Designing a minibinder for an ArsR family regulator

The target is an ArsR family DNA-binding transcriptional regulator from the PVC group.

Target sequence: MKADIAMIDTPKCLNTSKVARLKKGLEADAFVDIAKIYKALSHPSRLQVLYLLGLEPCCVCDLSHVMGIPVPTASQYLRILRKAGLVEFEKDGKFIIYSLTLTARSLGDLGKVNGI

Starting binder sequence: PNSPAEEINGLDMVMFYYDDAENEEEIEEVIRLGRENGAAARRLAEVIEKGSKEEVEAFAMKAMAELAAQ

Predicted structure:
Amino acid sequence: MKADIAMIDTPKCLNTSKVARLKKGLEADAFVDIAKIYKALSHPSRLQVLYLLGLEPCCVCDLSHVMGIPVPTASQYLRILRKAGLVEFEKDGKFIIYSLTLTARSLGDLGKVNGI
Amino acid sequence: PNSPAEEINGLDMVMFYYDDAENEEEIEEVIRLGRENGAAARRLAEVIEKGSKEEVEAFAMKAMAELAAQ
């Protein structure tokens, strides 16, 4: 038995061409990003924030008043959603106006929750 | 002078950029941003200079709550 470890005993259950094709389609970074999105979405109030921003851009105070939640709570939801790549903002004078990212708009299912 | 809503927005913006900062240079930029965006944001920048992430978060949340109650 010589030093060709990778080739010594290729498991009988492995189809090397099938494995290569499947590995090619598997991108670890994409799944990490997708998992972050699903984690951010697994909260009813954060889904409400996304729903509202899909209708109109809002500042943190707008969201606080519409949702009936404290301003710091709305701020925390926005920051979680931004870290997941779902929310962005622009400065408009002295106000910060939040809107959905292209990622959030392209998720299809987020757009379809507007009926809820 | 800024309204409470304008002061809240300054704090919120600083926390947005603070969450992304990964090195000393980016932290210095967040501090500079805080100094330029209202009295509450300036005080938050001082906490960022010497406080832990937990102290920064607590200060920002308390300041927003106090401003919202005005």
């Amino acid at each position: 038995m010589k030093a060709d470890i990778a080739m010594i005993d290729t498991p009988k259950c492995l189809n090397t061409s099938k494995v290569a094709r499947l590995k090619k389609g598997l991108e670890a970074d994409a799944f990490v990003d997708i998992a972050k999105i699903y984690k951010a979405l697994s909260h009813p109030s954060r889904l409400q924030v996304l729903y509202l921003l899909g209708l109109e851009p809002c500042c943190v105070c707008d969201l606080s008043h519409v949702m009936g939640i404290p301003v710091p709570t709305a701020s925390q939801y926005l920051r979680i959603l931004r870290k997941a790549g779902l929310v962005e903002f622009e400065k408009d004078g002295k106000f910060i106006i939040y809107s959905l990212t292209l990622t959030a708009r392209s998720l299809g299912d987020l757009g379809k929750v507007n009926g809820i | 002078p800024n309204s409470p809503a304008e002061e809240i927005n300054g704090l919120d913006m600083v926390m947005f950029y603070y969450d992304d900062a990964e090195n000393e240079e980016e932290i210095e930029e967040v501090i500079r941003l805080g100094r330029e965006n209202g009295a509450a944001a300036r005080r938050l920048a001082e906490v960022i200079e010497k406080g832990s992430k937990e102290e920064v978060e607590a200060f920002a949340m308390k300041a927003m709550a106090e401003l919202a109650a005005q």

Every structure here is predicted, and every outcome is computed from those structures rather than measured.

Trial 1 makes the binder replacements I8->P + N37->S + M61->I and ranks far worse than the parent, the best design so far. The variant has no reliable predicted position on the target. In the parent, I8 touches target C61 and V71, N37 hydrogen bonds to target K91, and M61 lies against target P72 and Q76. Proline may disrupt the binder's first helix, though the replacements cannot be judged separately.

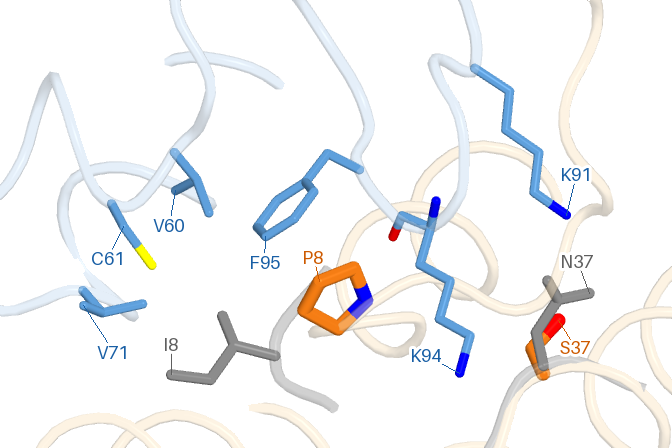
I8->P and N37->S overlaid on the parent's pose near target C61, V71 and K91, with old side chains gray, new ones orange and target residues blue. The close-ups each come from a single predicted structure, whose polar contacts are dashed; the text goes by what most predictions agree on, which may be fewer bonds.

With M13->D + D19->N in trial 2, predicted affinity is far lower and the pose is uncertain. Binder M13 had rested against target K91 and I96, and D19 had formed a salt bridge with target R79. Aspartate offers less nonpolar surface and asparagine lacks charge, so either could cost an interaction.

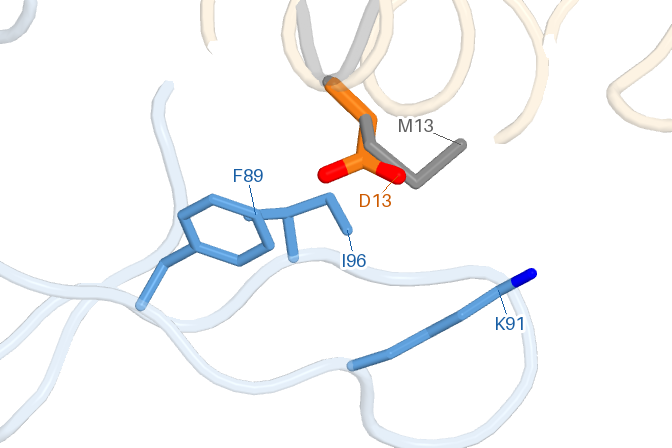
M13->D overlaid on the parent's pose beside target F89, K91 and I96.

In trial 3, A5->V + E6->W + D12->F is expected to hurt greatly. No dependable complex emerges. The parent's A5 and E6 touch target F95, while its D12 hydrogen bonds to target S75 and Y98, which a phenylalanine side chain cannot do.

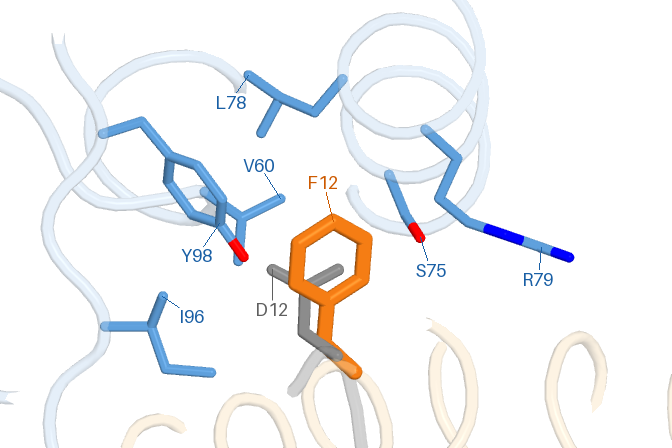
D12->F near target V60, S75 and Y98.

Trial 4, D12->F + E57->M + M64->L, ranks far worse, again without a trustworthy pose. Besides the bonds at binder position 12, it gives up E57's hydrogen bond to target Q76 and salt bridge with target R79. Leucine also reshapes the side chain facing target V71, P72 and S75.

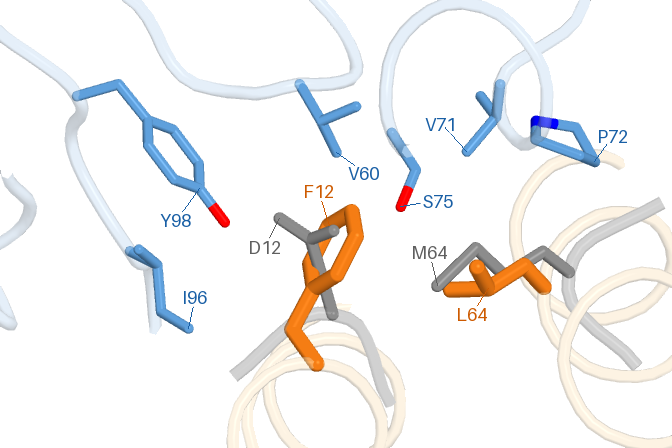
D12->F and M64->L near target V71, P72, S75 and Y98.

Predicted affinity falls steeply with I8->Q + Y17->I in trial 5. The binder's placement is uncertain. A polar glutamine may suit target C61 and V71 poorly, and isoleucine removes the ring that met target F89.

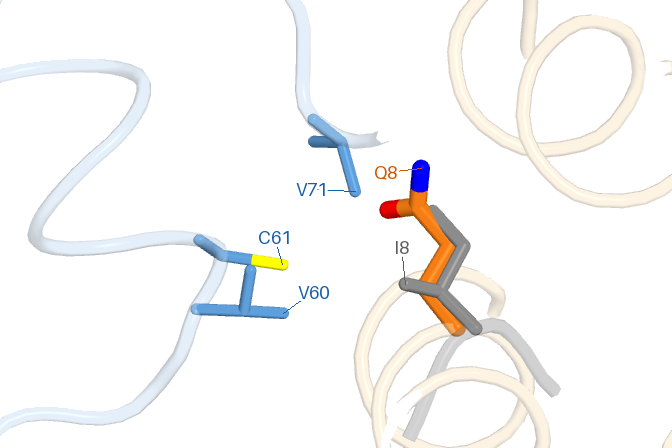
I8->Q beside target V60, C61 and V71.

Trial 6, N9->G + E46->D, ranks better. Binder N9 had touched target F95 and hydrogen bonded to the backbone of target I96, whereas glycine only grazes I96. Binder position 46 has no consistent target contact in either form. The backbone of binder F16 gains a hydrogen bond to target R82, but contacts with target V60, C61 and V71 thin out. These shifts do not readily explain the gain. Both replacements carry forward into the new parent.

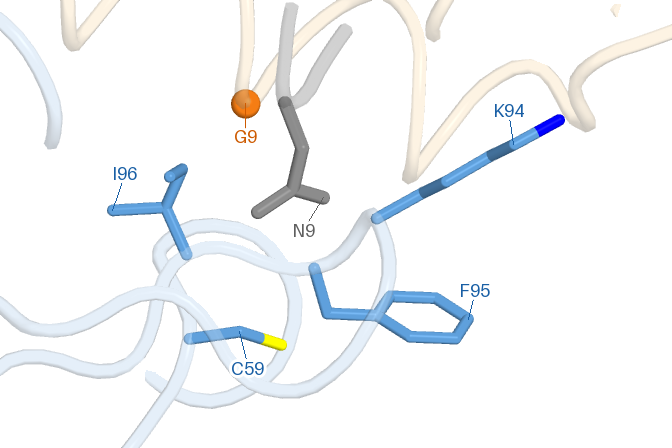
N9->G near target K94, F95 and I96.

A5->D + E57->I + M61->L, in trial 7, gives far lower predicted affinity. Binder L61 retains contact with target P72 and Q76, and D5 reaches target C61 as well as F95. I57, however, merely brushes target R79. Losing glutamate's salt bridge and hydrogen bond is one plausible cost, and placing a charge beside nonpolar residues is another.

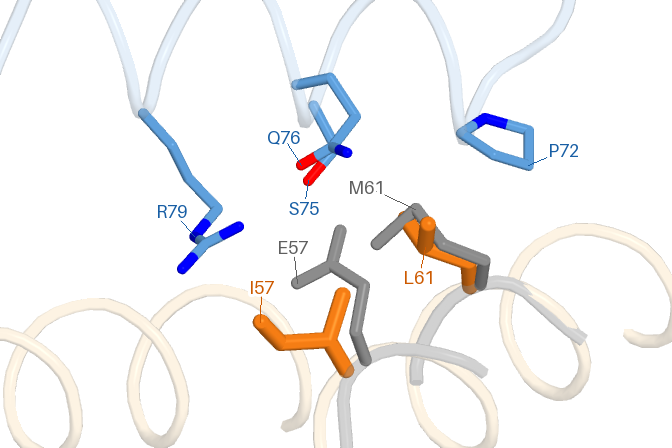
M61->L and E57->I near target P72, Q76 and R79.

Trial 8 brings D12->S + E57->W and ranks far below the parent. The prediction settles on no reliable pose. Serine may be too short to bridge target S75 and Y98, and tryptophan cannot supply a negative charge for target R79.

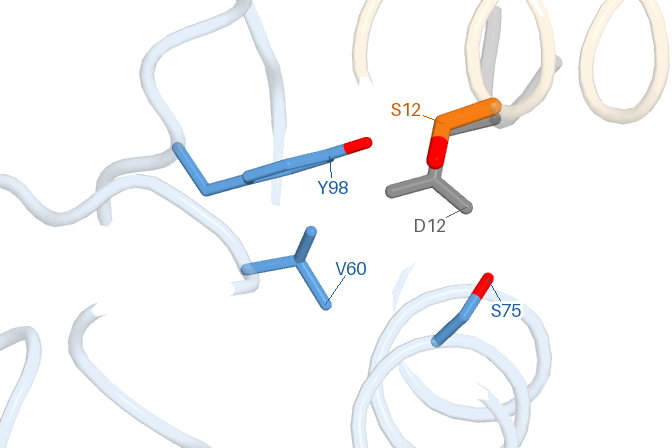
D12->S beside target V60, S75 and Y98.

For trial 9, E6->F + I8->L + M61->F is expected to hurt considerably. Binder L8 still meets target V71, and F61 still meets target P72 and Q76. F6 keeps target K94 but loses F95, and binder N2 loses its hydrogen bond to K94. The binder's N-terminal end may be less well anchored.

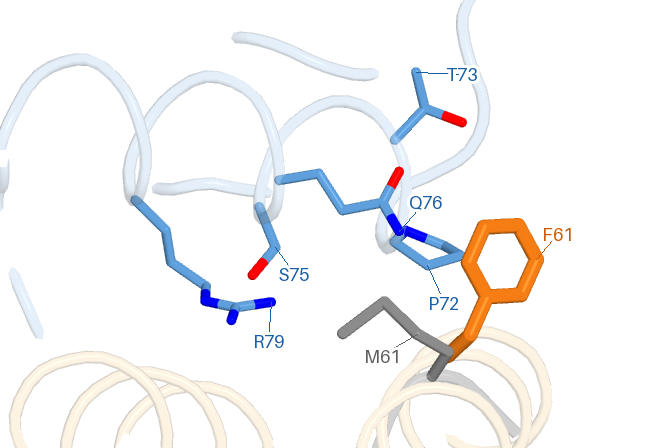
M61->F near target P72 and Q76.

Trial 10, I8->T + D19->A, ranks much worse and leaves the docking uncertain. Threonine offers target V71 less nonpolar surface, while alanine cannot form the salt bridge with target R79. Either loss could matter.

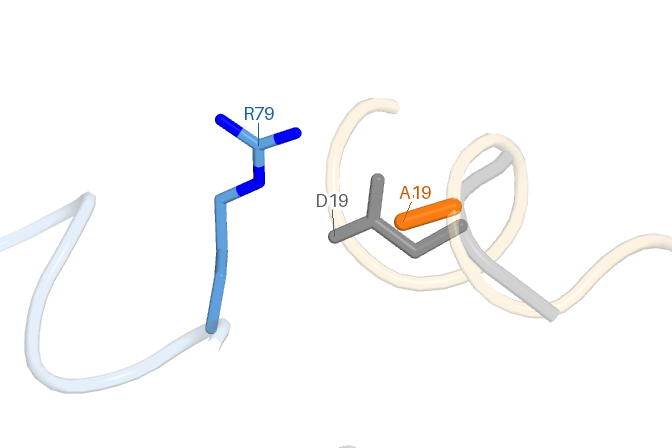
D19->A overlaid on the parent's pose beside target R79.

With A5->E + D12->H, trial 11 has far lower predicted affinity. Binder H12 preserves the hydrogen bonds to target S75 and Y98 and adds contact with target V60 and L78, while binder M64 loses target P72. E5 lies against target C61 and F95, where a charge may be unwelcome, as in trial 7. The contacts alone do not explain so large a drop.

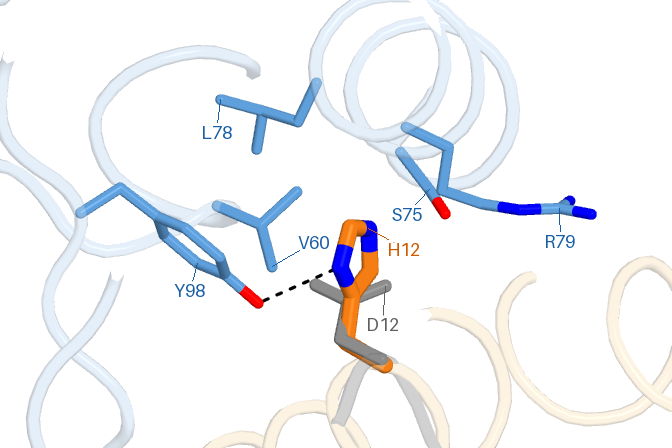
D12->H among target V60, S75, L78 and Y98.

Trial 12 combines D12->M + F16->E + E57->W and ranks worse. Binder M12 touches target S75 and Y98 without hydrogen bonding. E16 gains a salt bridge with target R82 and a hydrogen bond to Y98, but loses the ring's contacts with target L78 and R79. W57 only leans against R79. The new polar bonds apparently fail to offset the losses.

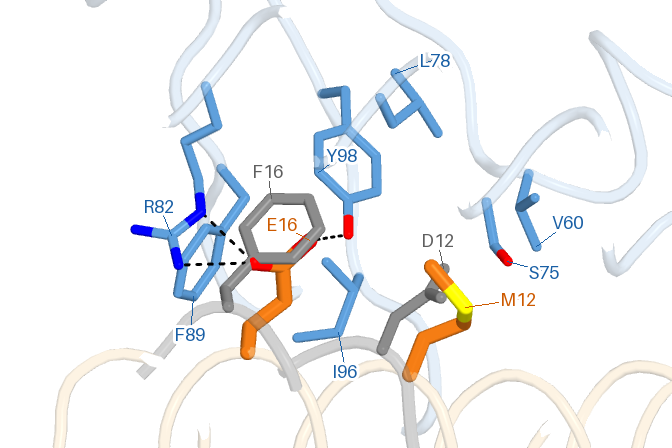
F16->E and D12->M near target S75, R82, F89 and Y98.

In trial 13, F16->I + E57->W + A68->L lowers predicted affinity sharply. Binder I16 touches target F89, I96 and Y98 but no longer reaches L78, R79 or R82, suggesting that its short, branched shape fits poorly. W57 again lacks glutamate's bonds, and binder D12 loses its hydrogen bond to target S75. L68 meets target V71, as alanine did.

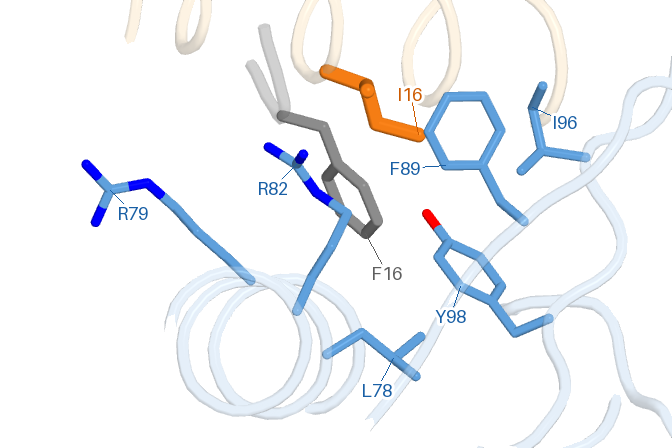
F16->I near target R82, F89, I96 and Y98.

I8->L + M15->Q + F16->M ranks far worse in trial 14. Binder M16 keeps most of phenylalanine's contacts, Q15 adds a hydrogen bond to target S75, and L8 stays against target V71. Binder M13 loses target F89, and binder M61 loses target Q76. No clear cause emerges, although leucine at position 8 also featured in trial 9.

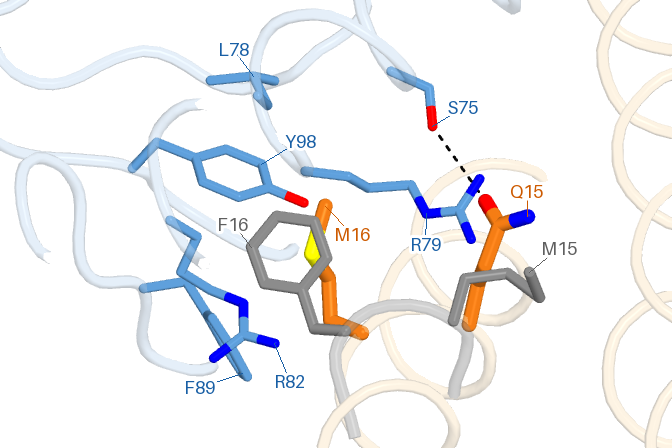
F16->M and M15->Q near target S75, R79, F89 and Y98.

Trial 15, A5->Q + A65->G, leaves predicted affinity essentially unchanged, and the parent stays. Binder Q5 reaches target C61 alongside F95, while position 65 remains marginal to target P72. Glutamine resembles glutamate in size, which suggests that charge, more than bulk, may have been a difficulty at position 5.

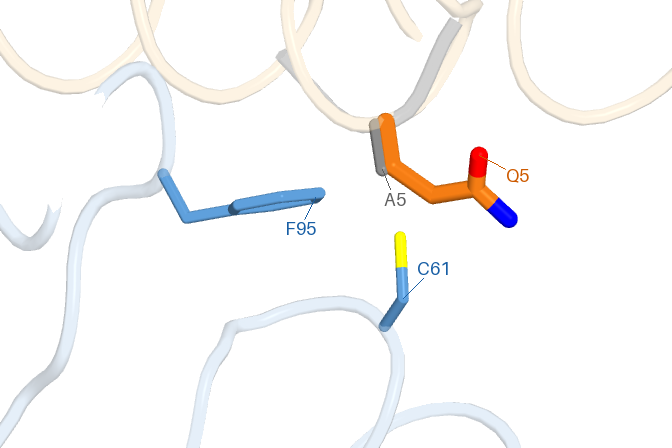
A5->Q beside target C61 and F95.

E6->D + I8->G + M15->F, in trial 16, is expected to hurt badly. The pose becomes unreliable. Aspartate shortens the reach toward target K94 and F95, glycine removes the side chain facing target V71, and phenylalanine puts a rigid ring where methionine met target R79.

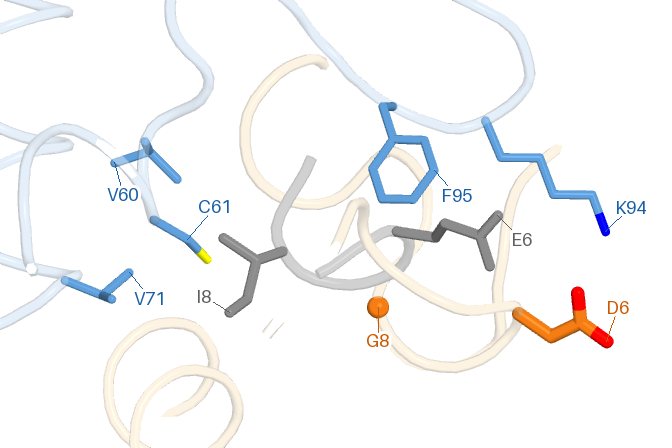
E6->D and I8->G overlaid on the parent's pose near target V71, K94 and F95.

Trial 17 introduces D19->W + D20->Y + M61->W and ranks far worse, with no convincing complex. The binder's aspartates had paired with target R79 and R82. Aromatic side chains cannot preserve those salt bridges, and W61 may also crowd target P72 and Q76.

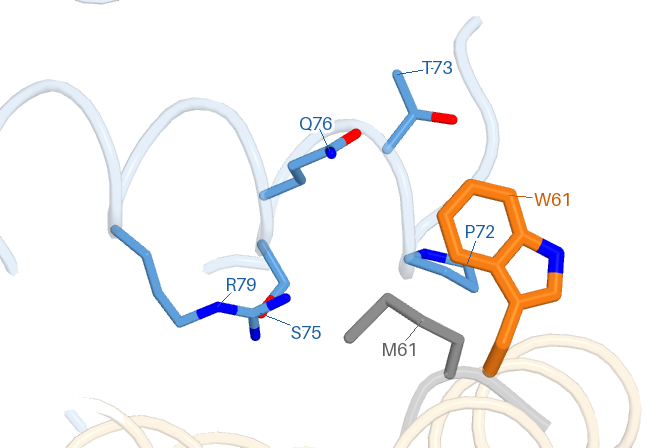
M61->W near target P72 and Q76.

Predicted affinity is much lower for trial 18, E6->W + E57->Y. Again the binder cannot be placed with confidence. Both replacements remove a negative charge near a positive target residue, K94 and R79 respectively, which plausibly weakens attraction.

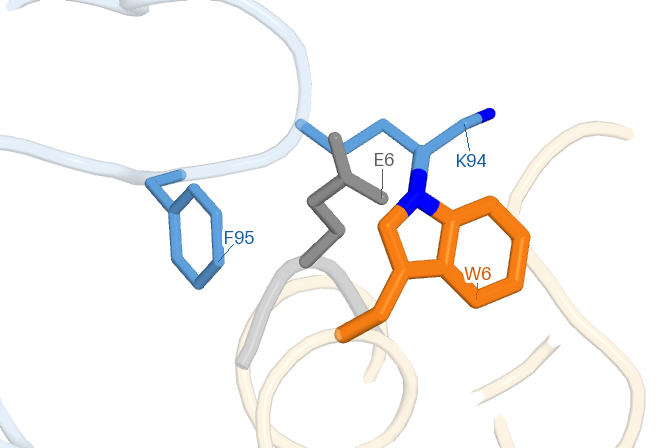
E6->W beside target K94 and F95.

Trial 19, G9->N + D12->H + F16->M, ranks better. Binder N9 recovers its contact with target F95 and its hydrogen bond to the backbone of target I96. H12 keeps the hydrogen bonds to target S75 and Y98 while reaching L78 and R79. M16 gives up those last two residues and the backbone bond to R82, but lies against target R82, F89 and Y98. Binder I8 regains target C61 and M64 regains target V71, although binder N37 loses its bond to target K91.

A larger residue at 12 may fit well beside a more flexible one at 16. H12 and M16 each appeared earlier in poorly ranked variants, so context seems to matter, and no single replacement earns the credit. All three are kept.

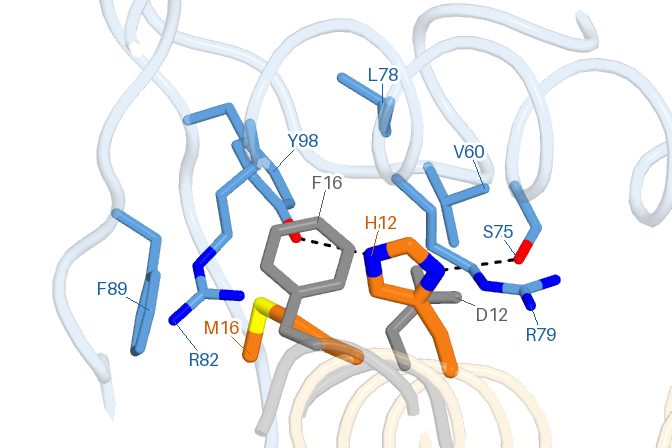
F16->M and D12->H among target S75, L78, R79, R82, F89 and Y98.

This is the best design overall, and it ranks far better than the start, with a confidently predicted interface. With N9 restored, it differs from the start by D12->H + F16->M + E46->D.

Final binder sequence: PNSPAEEINGLHMVMMYYDDAENEEEIEEVIRLGRENGAAARRLADVIEKGSKEEVEAFAMKAMAELAAQ

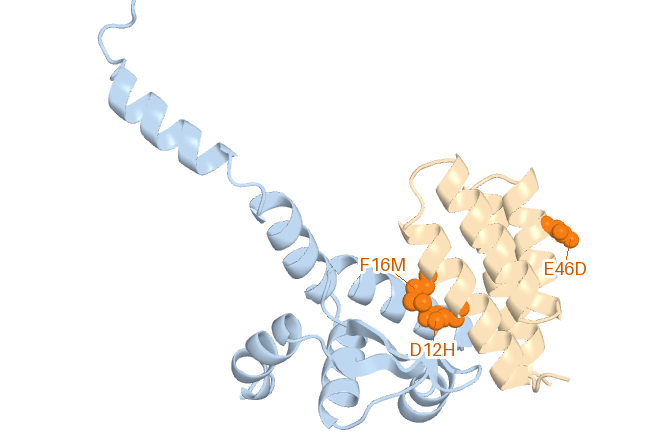
The final complex, with the target pale blue, the binder pale orange and side chains that differ from the start as orange spheres.

The predictions favor a binder whose first and fourth helices carry the interface. At its center, position 12 suits a side chain that hydrogen bonds to target S75 and Y98, and position 16 a long nonpolar one against target F89 and Y98. Histidine with methionine ranks best, accompanied by N9 bonding to the backbone of target I96.

Around that center, the predictions favor acidic binder residues: D19 and E57 for target R79, D20 for target R82, and E6 near target K94. Nonpolar contact comes from binder I8 against target C61 and V71, M13 against target K91 and I96, and M61 and M64 around target P72.

The changes to avoid appear to be removing those acidic groups, replacing binder I8 or M61, and putting a negative charge at binder position 5, where alanine or glutamine seems acceptable. Because every trial changes several residues, these predicted preferences are firmer for combinations than for any single position.